# Substitutions in a minibinder against a Pseudonocardiaceae DUF5753 protein

The target is a DUF5753 domain-containing protein from Pseudonocardiaceae.

Target sequence: MVESTTQTSAAAREIEVPPGALALCTLARIDYQNAVIAEFDGVADRTAEQWARAILEDQPPAMREAMTNRFGALGVRLGPIPSDDHVLGWQVRQRTPDQVLLGAGSTIGLLPEIVVQRADGALVFAYFNQRETDEARARWAAAEHMHVPAMLKLLQGAVDRFRSDR

Starting binder sequence: VDDLSEDDWEELFAQLKRAMKRFARRRASSSASASSSGSDGAGASFYFFYLDFSMYFEGDGFDFDAFRRFVRANKDMVAELLRRFARQ

This is the structural model for those sequences.
């Protein structure tokens, strides 16, 4: 049945954090880590930073507002939006064509980092945090159960928009 | 439990939206998330649910299947929010 296969079979899915993404993280201690991956043709059409912008910034204005409110509720101190040096307010701390490291300050001691990495037909979207305070631990406990679903939605959205534009 | 029609799911969505607006108004009146120090932390959980709901259902039209899946994944929170913040 061809009709039901018109949905993308390149669905985003959860994986263990790849060693390459883990190596980019600069946190002194990693208290939480996860990664999601999508495999599709055309990953090489964009740099890792361009993919990070497709995942995080290429959203309707209402979605961007909801996302930044969620980051703020987790204590993420966002920088300028827009900016060549930030992706939706997350500071670009390292970039090569194949990977980008995003970071931000914290108002509550929940220190976050994001890695986006491309390789061999795959796009990896990873998140890390270090929790230094009871407030950070409590805030994360309240948010955690929807964190992976949110990452999957964002990555899948970027892939879907990329494929529909071809 | 009875089969819910699409009209019933749309009415649930409308009720939940109203509850979320009331939650947002009450939170804007400076109810601190620190209220969790003397409770089981339900206040912080409600706020993150509100933000997740906003992310999942902003912009696009009503997506019946996505909303049904969201409610099933958050059944207890949906019930509690409607009890606390929806008009009877």
């Amino acid at each position: 049945m061809v009709e039901s296969t018109t949905q993308t079979s390149a669905a985003a899915r959860e994986i263990e954090v790849p060693p390459g993404a883990l190596a980019l993280c600069t946190l002194a201690r990693i208290d939480y880590q996860n990664a999601v991956i999508a495999e599709f043709d055309g990953v090489a059409d964009r740099t890792a930073e361009q993919w990070a912008r497709a995942i995080l910034e290429d959203q309707p204005p209402a979605m961007r507002e909801a996302m930044t409110n969620r980051f703020g509720a987790l204590g993420v101190r966002l920088g300028p939006i827009p900016s060549d040096d930030h992706v939706l307010g997350w500071q670009v701390r390292q970039r090569t064509p194949d990977q980008v490291l995003l970071g931000a300050g914290s108002t509550i001691g929940l220190l976050p980092e994001i890695v986006v990495q491309r390789a061999d037909g795959a796009l990896v979207f990873a998140y890390f945090n270090q929790r230094e305070t009871d407030e950070a631990r409590a805030r994360w406990a309240a948010a955690e159960h929807m964190h992976v679903p949110a990452m999957l939605k964002l990555l899948q959205g970027a892939v879907d928009r990329f494929r529909s534009d071809r | 439990v009875d089969d819910l029609s699409e009209d019933d799911w749309e009415e649930l969505f409308a009720q939940l939206k109203r509850a979320m607006k009331r939650f947002a108004r009450r939170r804007a009146s400076s109810s601190a998330s620190a209220s969790s120090s003397g409770s089981d932390g339900a206040g912080a959980s409600f706020y993150f649910f509100y933000l997740d709901f906003s992310m999942y259902f902003e912009g696009d039209g009503f997506d019946f299947d996505a909303f049904r899946r969201f409610v099933r994944a958050n059944k207890d929170m949906v019930a509690e929010l409607l009890r606390r913040f929806a008009r009877q």

Every structure and binding effect described here is predicted by computation, and none is measured.

## Step 1: Phe48→Glu

Phe48, in the binder's second helix, rests against target Ala73, Leu74, Arg139, Ala142 and Ala143. Glutamate here is disfavored by the calculation. The variant has no reliable bound pose, probably because a charged group is a poor replacement for a ring on this largely nonpolar patch.

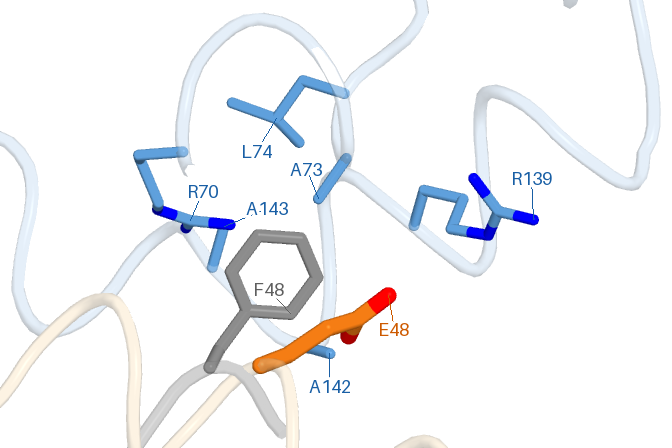
Phe48→Glu near target Ala73, Leu74, Arg139 and Ala142, with the old side chain gray, the new one orange and target residues blue. Only one of the repeated predictions is pictured each time, with dashes for its possible hydrogen bonds; a bond that most other predictions lack is treated as absent in the text.

## Step 2: Asn74→Asp

Asn74, in the binder's third helix, forms a hydrogen bond with target His145. The aspartate variant is predicted to bind more weakly, and its placement is uncertain. Aspartate keeps the shape but adds charge and cannot donate a hydrogen bond, and either difference could matter.

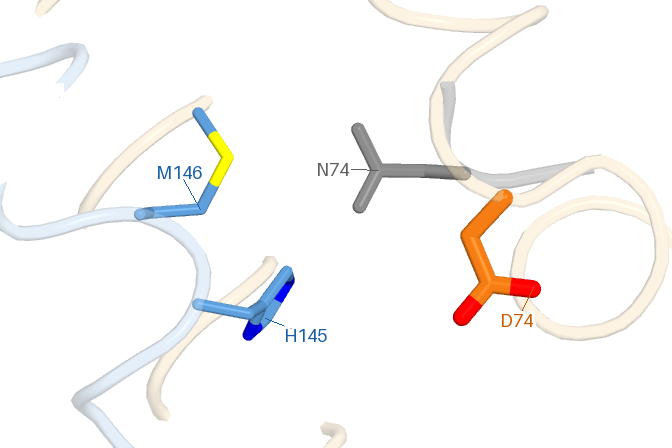
Asn74→Asp, overlaid on the parent's pose, beside target His145 and Met146.

## Step 3: Asp52→Gln

Asp52, in the binder's second helix, makes a salt bridge to target Arg70 and lies against target Met146. The substitution is predicted to be damaging. No dependable pose emerges, plausibly because the longer, neutral glutamine cannot reproduce the charge pair.

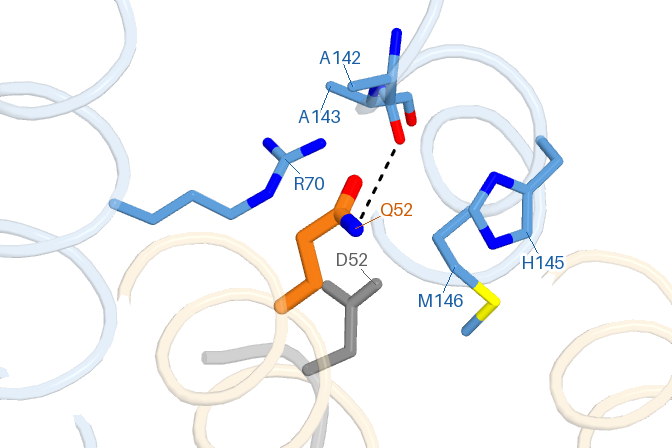
Asp52→Gln with target Arg70, His145 and Met146.

## Step 4: Ser54→Gly

Binder Ser54, also in the second helix, only grazes target Ala66. Glycine is predicted to be tolerated, with no gain, so the parent stays. The position now has no consistent target contact, which suggests that the serine side chain contributes little.

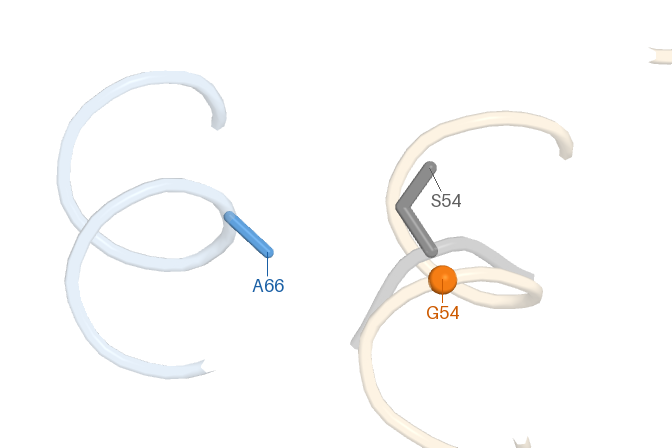
Ser54→Gly beside target Ala66.

## Step 5: Asp52→Asn

This substitution keeps the size of the binder aspartate that pairs with target Arg70 and touches Met146, but removes its charge. The calculation disfavors it. The binder again lacks a trustworthy pose, so shape alone appears insufficient at this position.

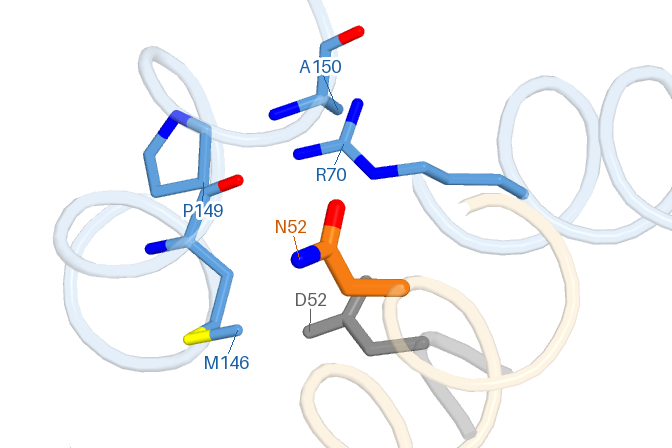
Asp52→Asn with target Arg70, Met146, Pro149 and Ala150.

## Step 6: Leu51→Ser

Leu51, in the binder's second helix, lies along target Asn69 and Arg70. With serine, binding is predicted to be weaker. The pose is unresolved; a small polar group probably cannot cover the nonpolar portions of these target residues as leucine does.

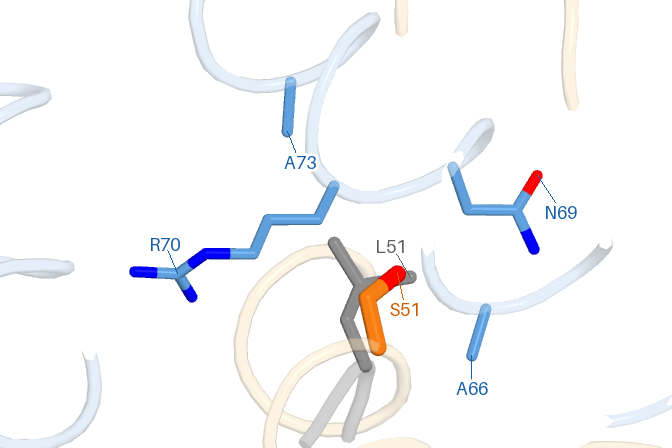
Leu51→Ser near target Ala66, Asn69 and Arg70.

## Step 7: Tyr56→Phe

Tyr56, in the binder's second helix, contacts target Met146 and Lys153 and hydrogen-bonds to the backbone of target Pro149. The phenylalanine variant is predicted to bind much more tightly and becomes the parent. The hydrogen bond is gone, but the ring now nestles against Pro149 and Ala150 as well as Met146 and Lys153. Losing the hydroxyl likely lets it settle onto this nonpolar surface without burying a polar group.

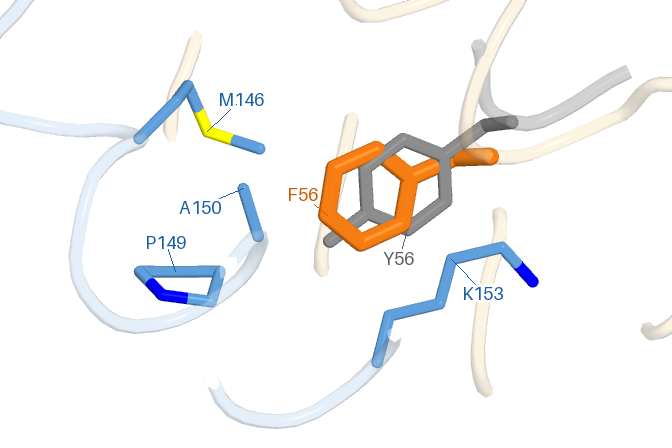
Tyr56→Phe with target Met146, Pro149, Ala150 and Lys153.

## Step 8: Asp52→Glu

In the Phe56 parent, glutamate lengthens the binder's acidic partner for target Arg70, next to Met146, by one carbon. This is predicted to be severely damaging. No reliable pose is found even though the charge is kept. Taken with the glutamine and asparagine results, this suggests that the site needs both a negative charge and a short reach.

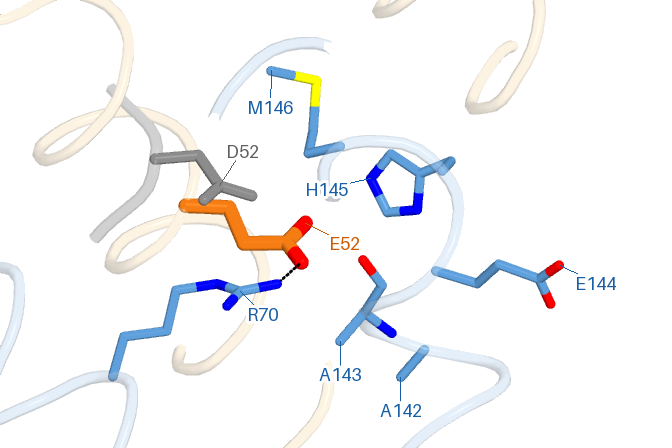
Asp52→Glu with target Arg70, His145 and Met146.

## Step 9: Asn74→Asp

Binder Asn74, the hydrogen-bond partner of target His145, is replaced again, this time with Phe56 present. The calculation strongly disfavors the substitution. Asp74 makes no lasting contact with the target, and the losses in both backgrounds point to a preference for the neutral amide.

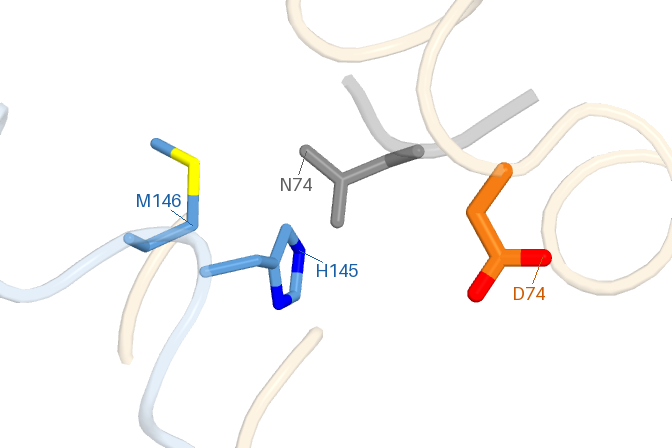
Asn74→Asp beside target His145 and Met146.

## Step 10: Leu51→His

Histidine replaces the binder leucine that covers target Asn69 and Arg70. Predicted binding is far weaker, and the model cannot place the variant with confidence. Since both small serine and bulky histidine are disfavored, the position probably needs nonpolar character as well as volume.

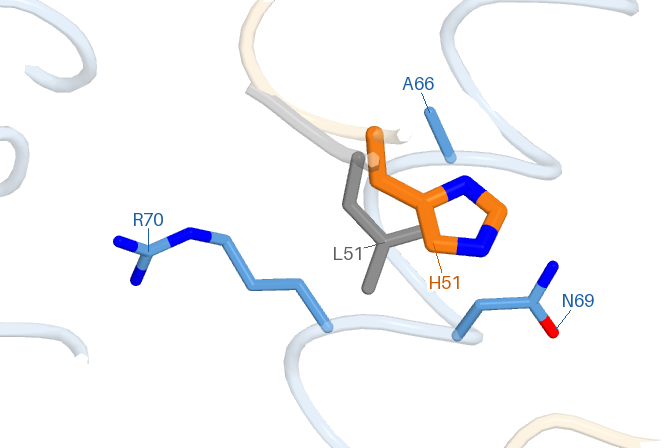
Leu51→His near target Ala66, Asn69 and Arg70.

## Step 11: Glu58→Asp

Glu58 sits in a binder loop and brushes target Pro60 and Met63. The calculation is essentially indifferent to aspartate, and the parent is retained. Asp58 has no persistent target contact, and binder Met55 loses its contact with target Ala66. Neither loss seems to matter much.

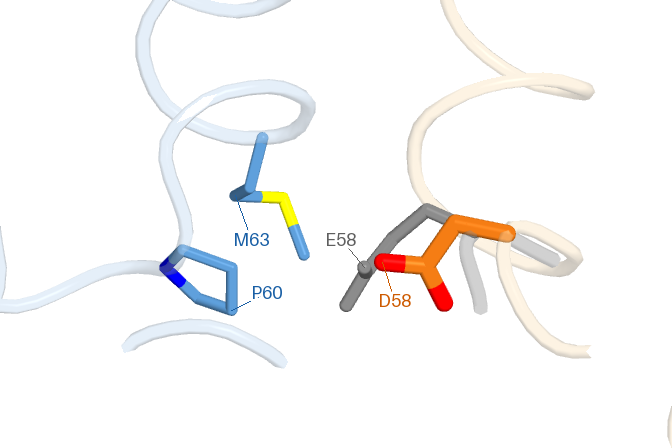
Glu58→Asp near target Pro60 and Met63.

## Step 12: Ser54→Pro

Proline goes into the binder's second helix where serine lightly touches target Ala66. It is predicted to be highly damaging.

Pro54 makes no regular target contact, and the pose shifts. Binder Tyr47 leaves target Ala73, and binder Phe48 and Leu51 leave target Arg70. Binder Asp52 gains packing against Arg70, and binder Met55 against target Met146 and Ala150, without making up the loss. Because glycine is tolerated here, the likely cause is proline distorting the helix that carries most of the interface.

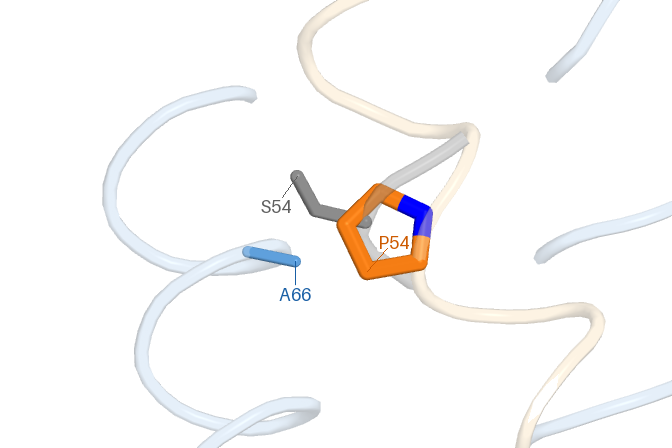
Ser54→Pro beside target Ala66.

## Step 13: Ala73→Leu

The binder's own Ala73, in its third helix, scarcely reaches target His145 and Met146. Leucine is predicted to be advantageous, and this variant, which keeps Phe56, becomes the parent. Leu73 presses against target Met146 and Pro149, apparently filling space that alanine leaves open and extending the nonpolar patch used by Phe56.

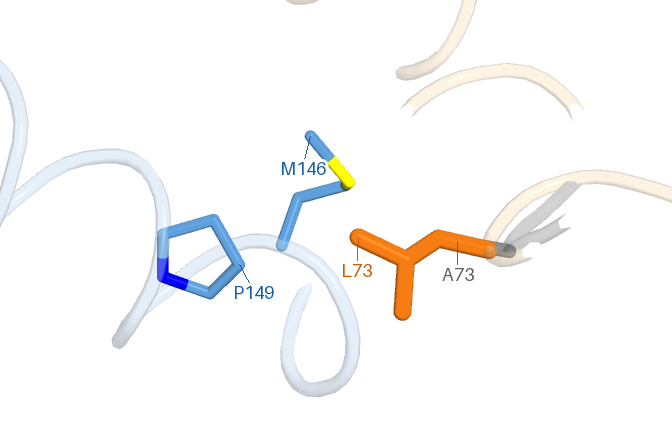
Binder Ala73→Leu with target Met146 and Pro149.

## Step 14: Ala24→Arg

Ala24, in the binder's first helix, has no sustained contact with the target. Arginine leaves predicted binding about the same and is not carried forward. It just reaches target Glu65, and despite the opposite charges, such a glancing contact seems to add little.

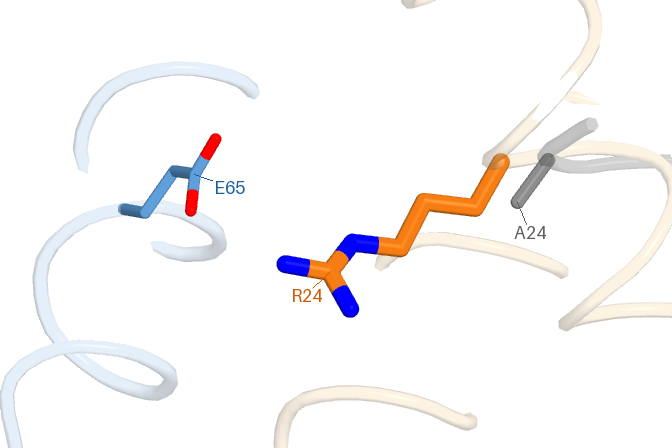
Ala24→Arg near target Glu65.

## Step 15: Phe48→Ser

In the current parent, binder Phe48 contacts target Arg70, Ala73, Leu74, Arg139, Ala142 and Ala143. The serine variant is predicted to bind more weakly.

Ser48 keeps only a faint contact with Ala142. Elsewhere, binder Met55 picks up target Ala150 and Leu154, and binder Glu58 trades target Pro60 for Met63. As with glutamate, the likely cost is the loss of the ring's broad nonpolar packing.

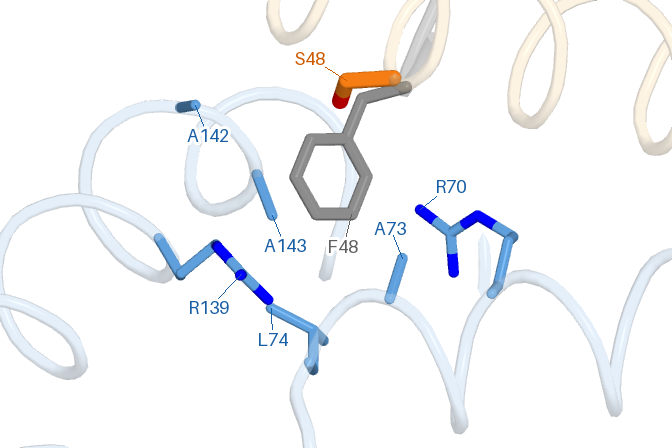
Phe48→Ser with target Arg70, Ala73, Leu74, Arg139, Ala142 and Ala143.

## Step 16: Glu58→Ala

In this parent, the binder's loop residue Glu58 leans on target Pro60. Alanine is predicted to be tolerated but offers no advantage, so the parent stands. Ala58 only skims target Ala62 and Met63. Together with the aspartate result, this suggests that neither length nor charge is important here.

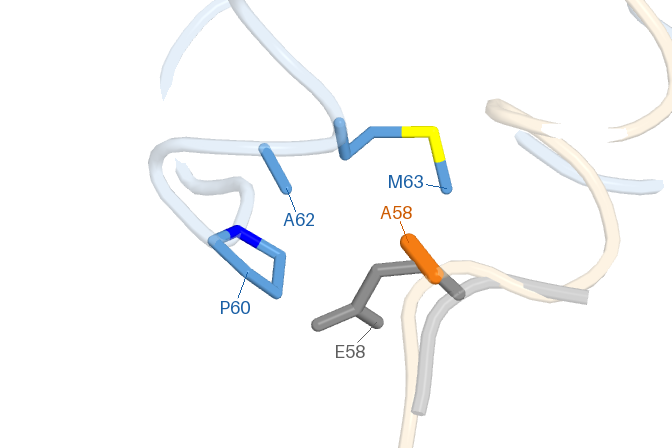
Glu58→Ala near target Pro60, Ala62 and Met63.

## The resulting design: Tyr56→Phe + Ala73→Leu

The best design overall comes from step 13. It is predicted to bind much more tightly than the starting binder, and its interface is modelled with confidence.

Final binder sequence: VDDLSEDDWEELFAQLKRAMKRFARRRASSSASASSSGSDGAGASFYFFYLDFSMFFEGDGFDFDAFRRFVRLNKDMVAELLRRFARQ

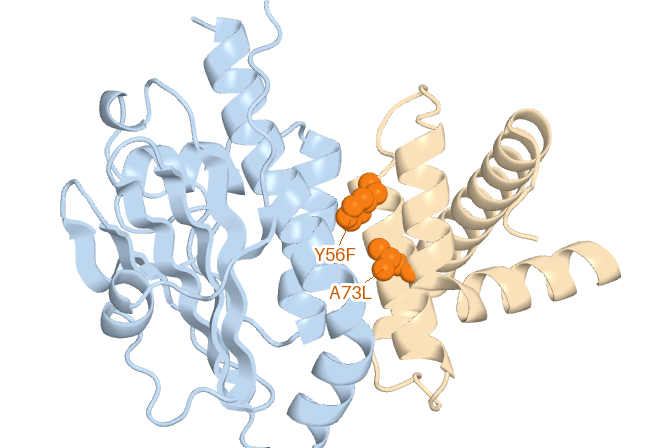
The final complex, with the target pale blue, the binder pale orange, and the Tyr56→Phe and Ala73→Leu side chains as orange spheres.

## What this target wants from a binder

The predictions favor nonpolar coverage of the surface around target Met146 and Pro149. Phenylalanine at binder position 56 gives the largest gain, even at the cost of a hydrogen bond, and leucine at binder position 73 adds to it. They also favor keeping binder Phe48 on the patch around target Leu74 and Ala142, and binder Leu51 along target Asn69 and Arg70.

The polar contacts appear exacting. The calculation prefers a short, acidic aspartate at binder position 52 for target Arg70, and a neutral asparagine at binder position 74 for target His145.

Binder Tyr47, Met55 and Phe70 also contact the target, but they are never substituted, so their requirements are unknown. Binder positions 24 and 58 accept the substitutions tried, and position 54 accepts glycine, all without predicted benefit.

The predictions argue against polar residues at binder positions 48 and 51, even conservative replacements of Asp52, aspartate at binder position 74, and proline at position 54 in the main binding helix.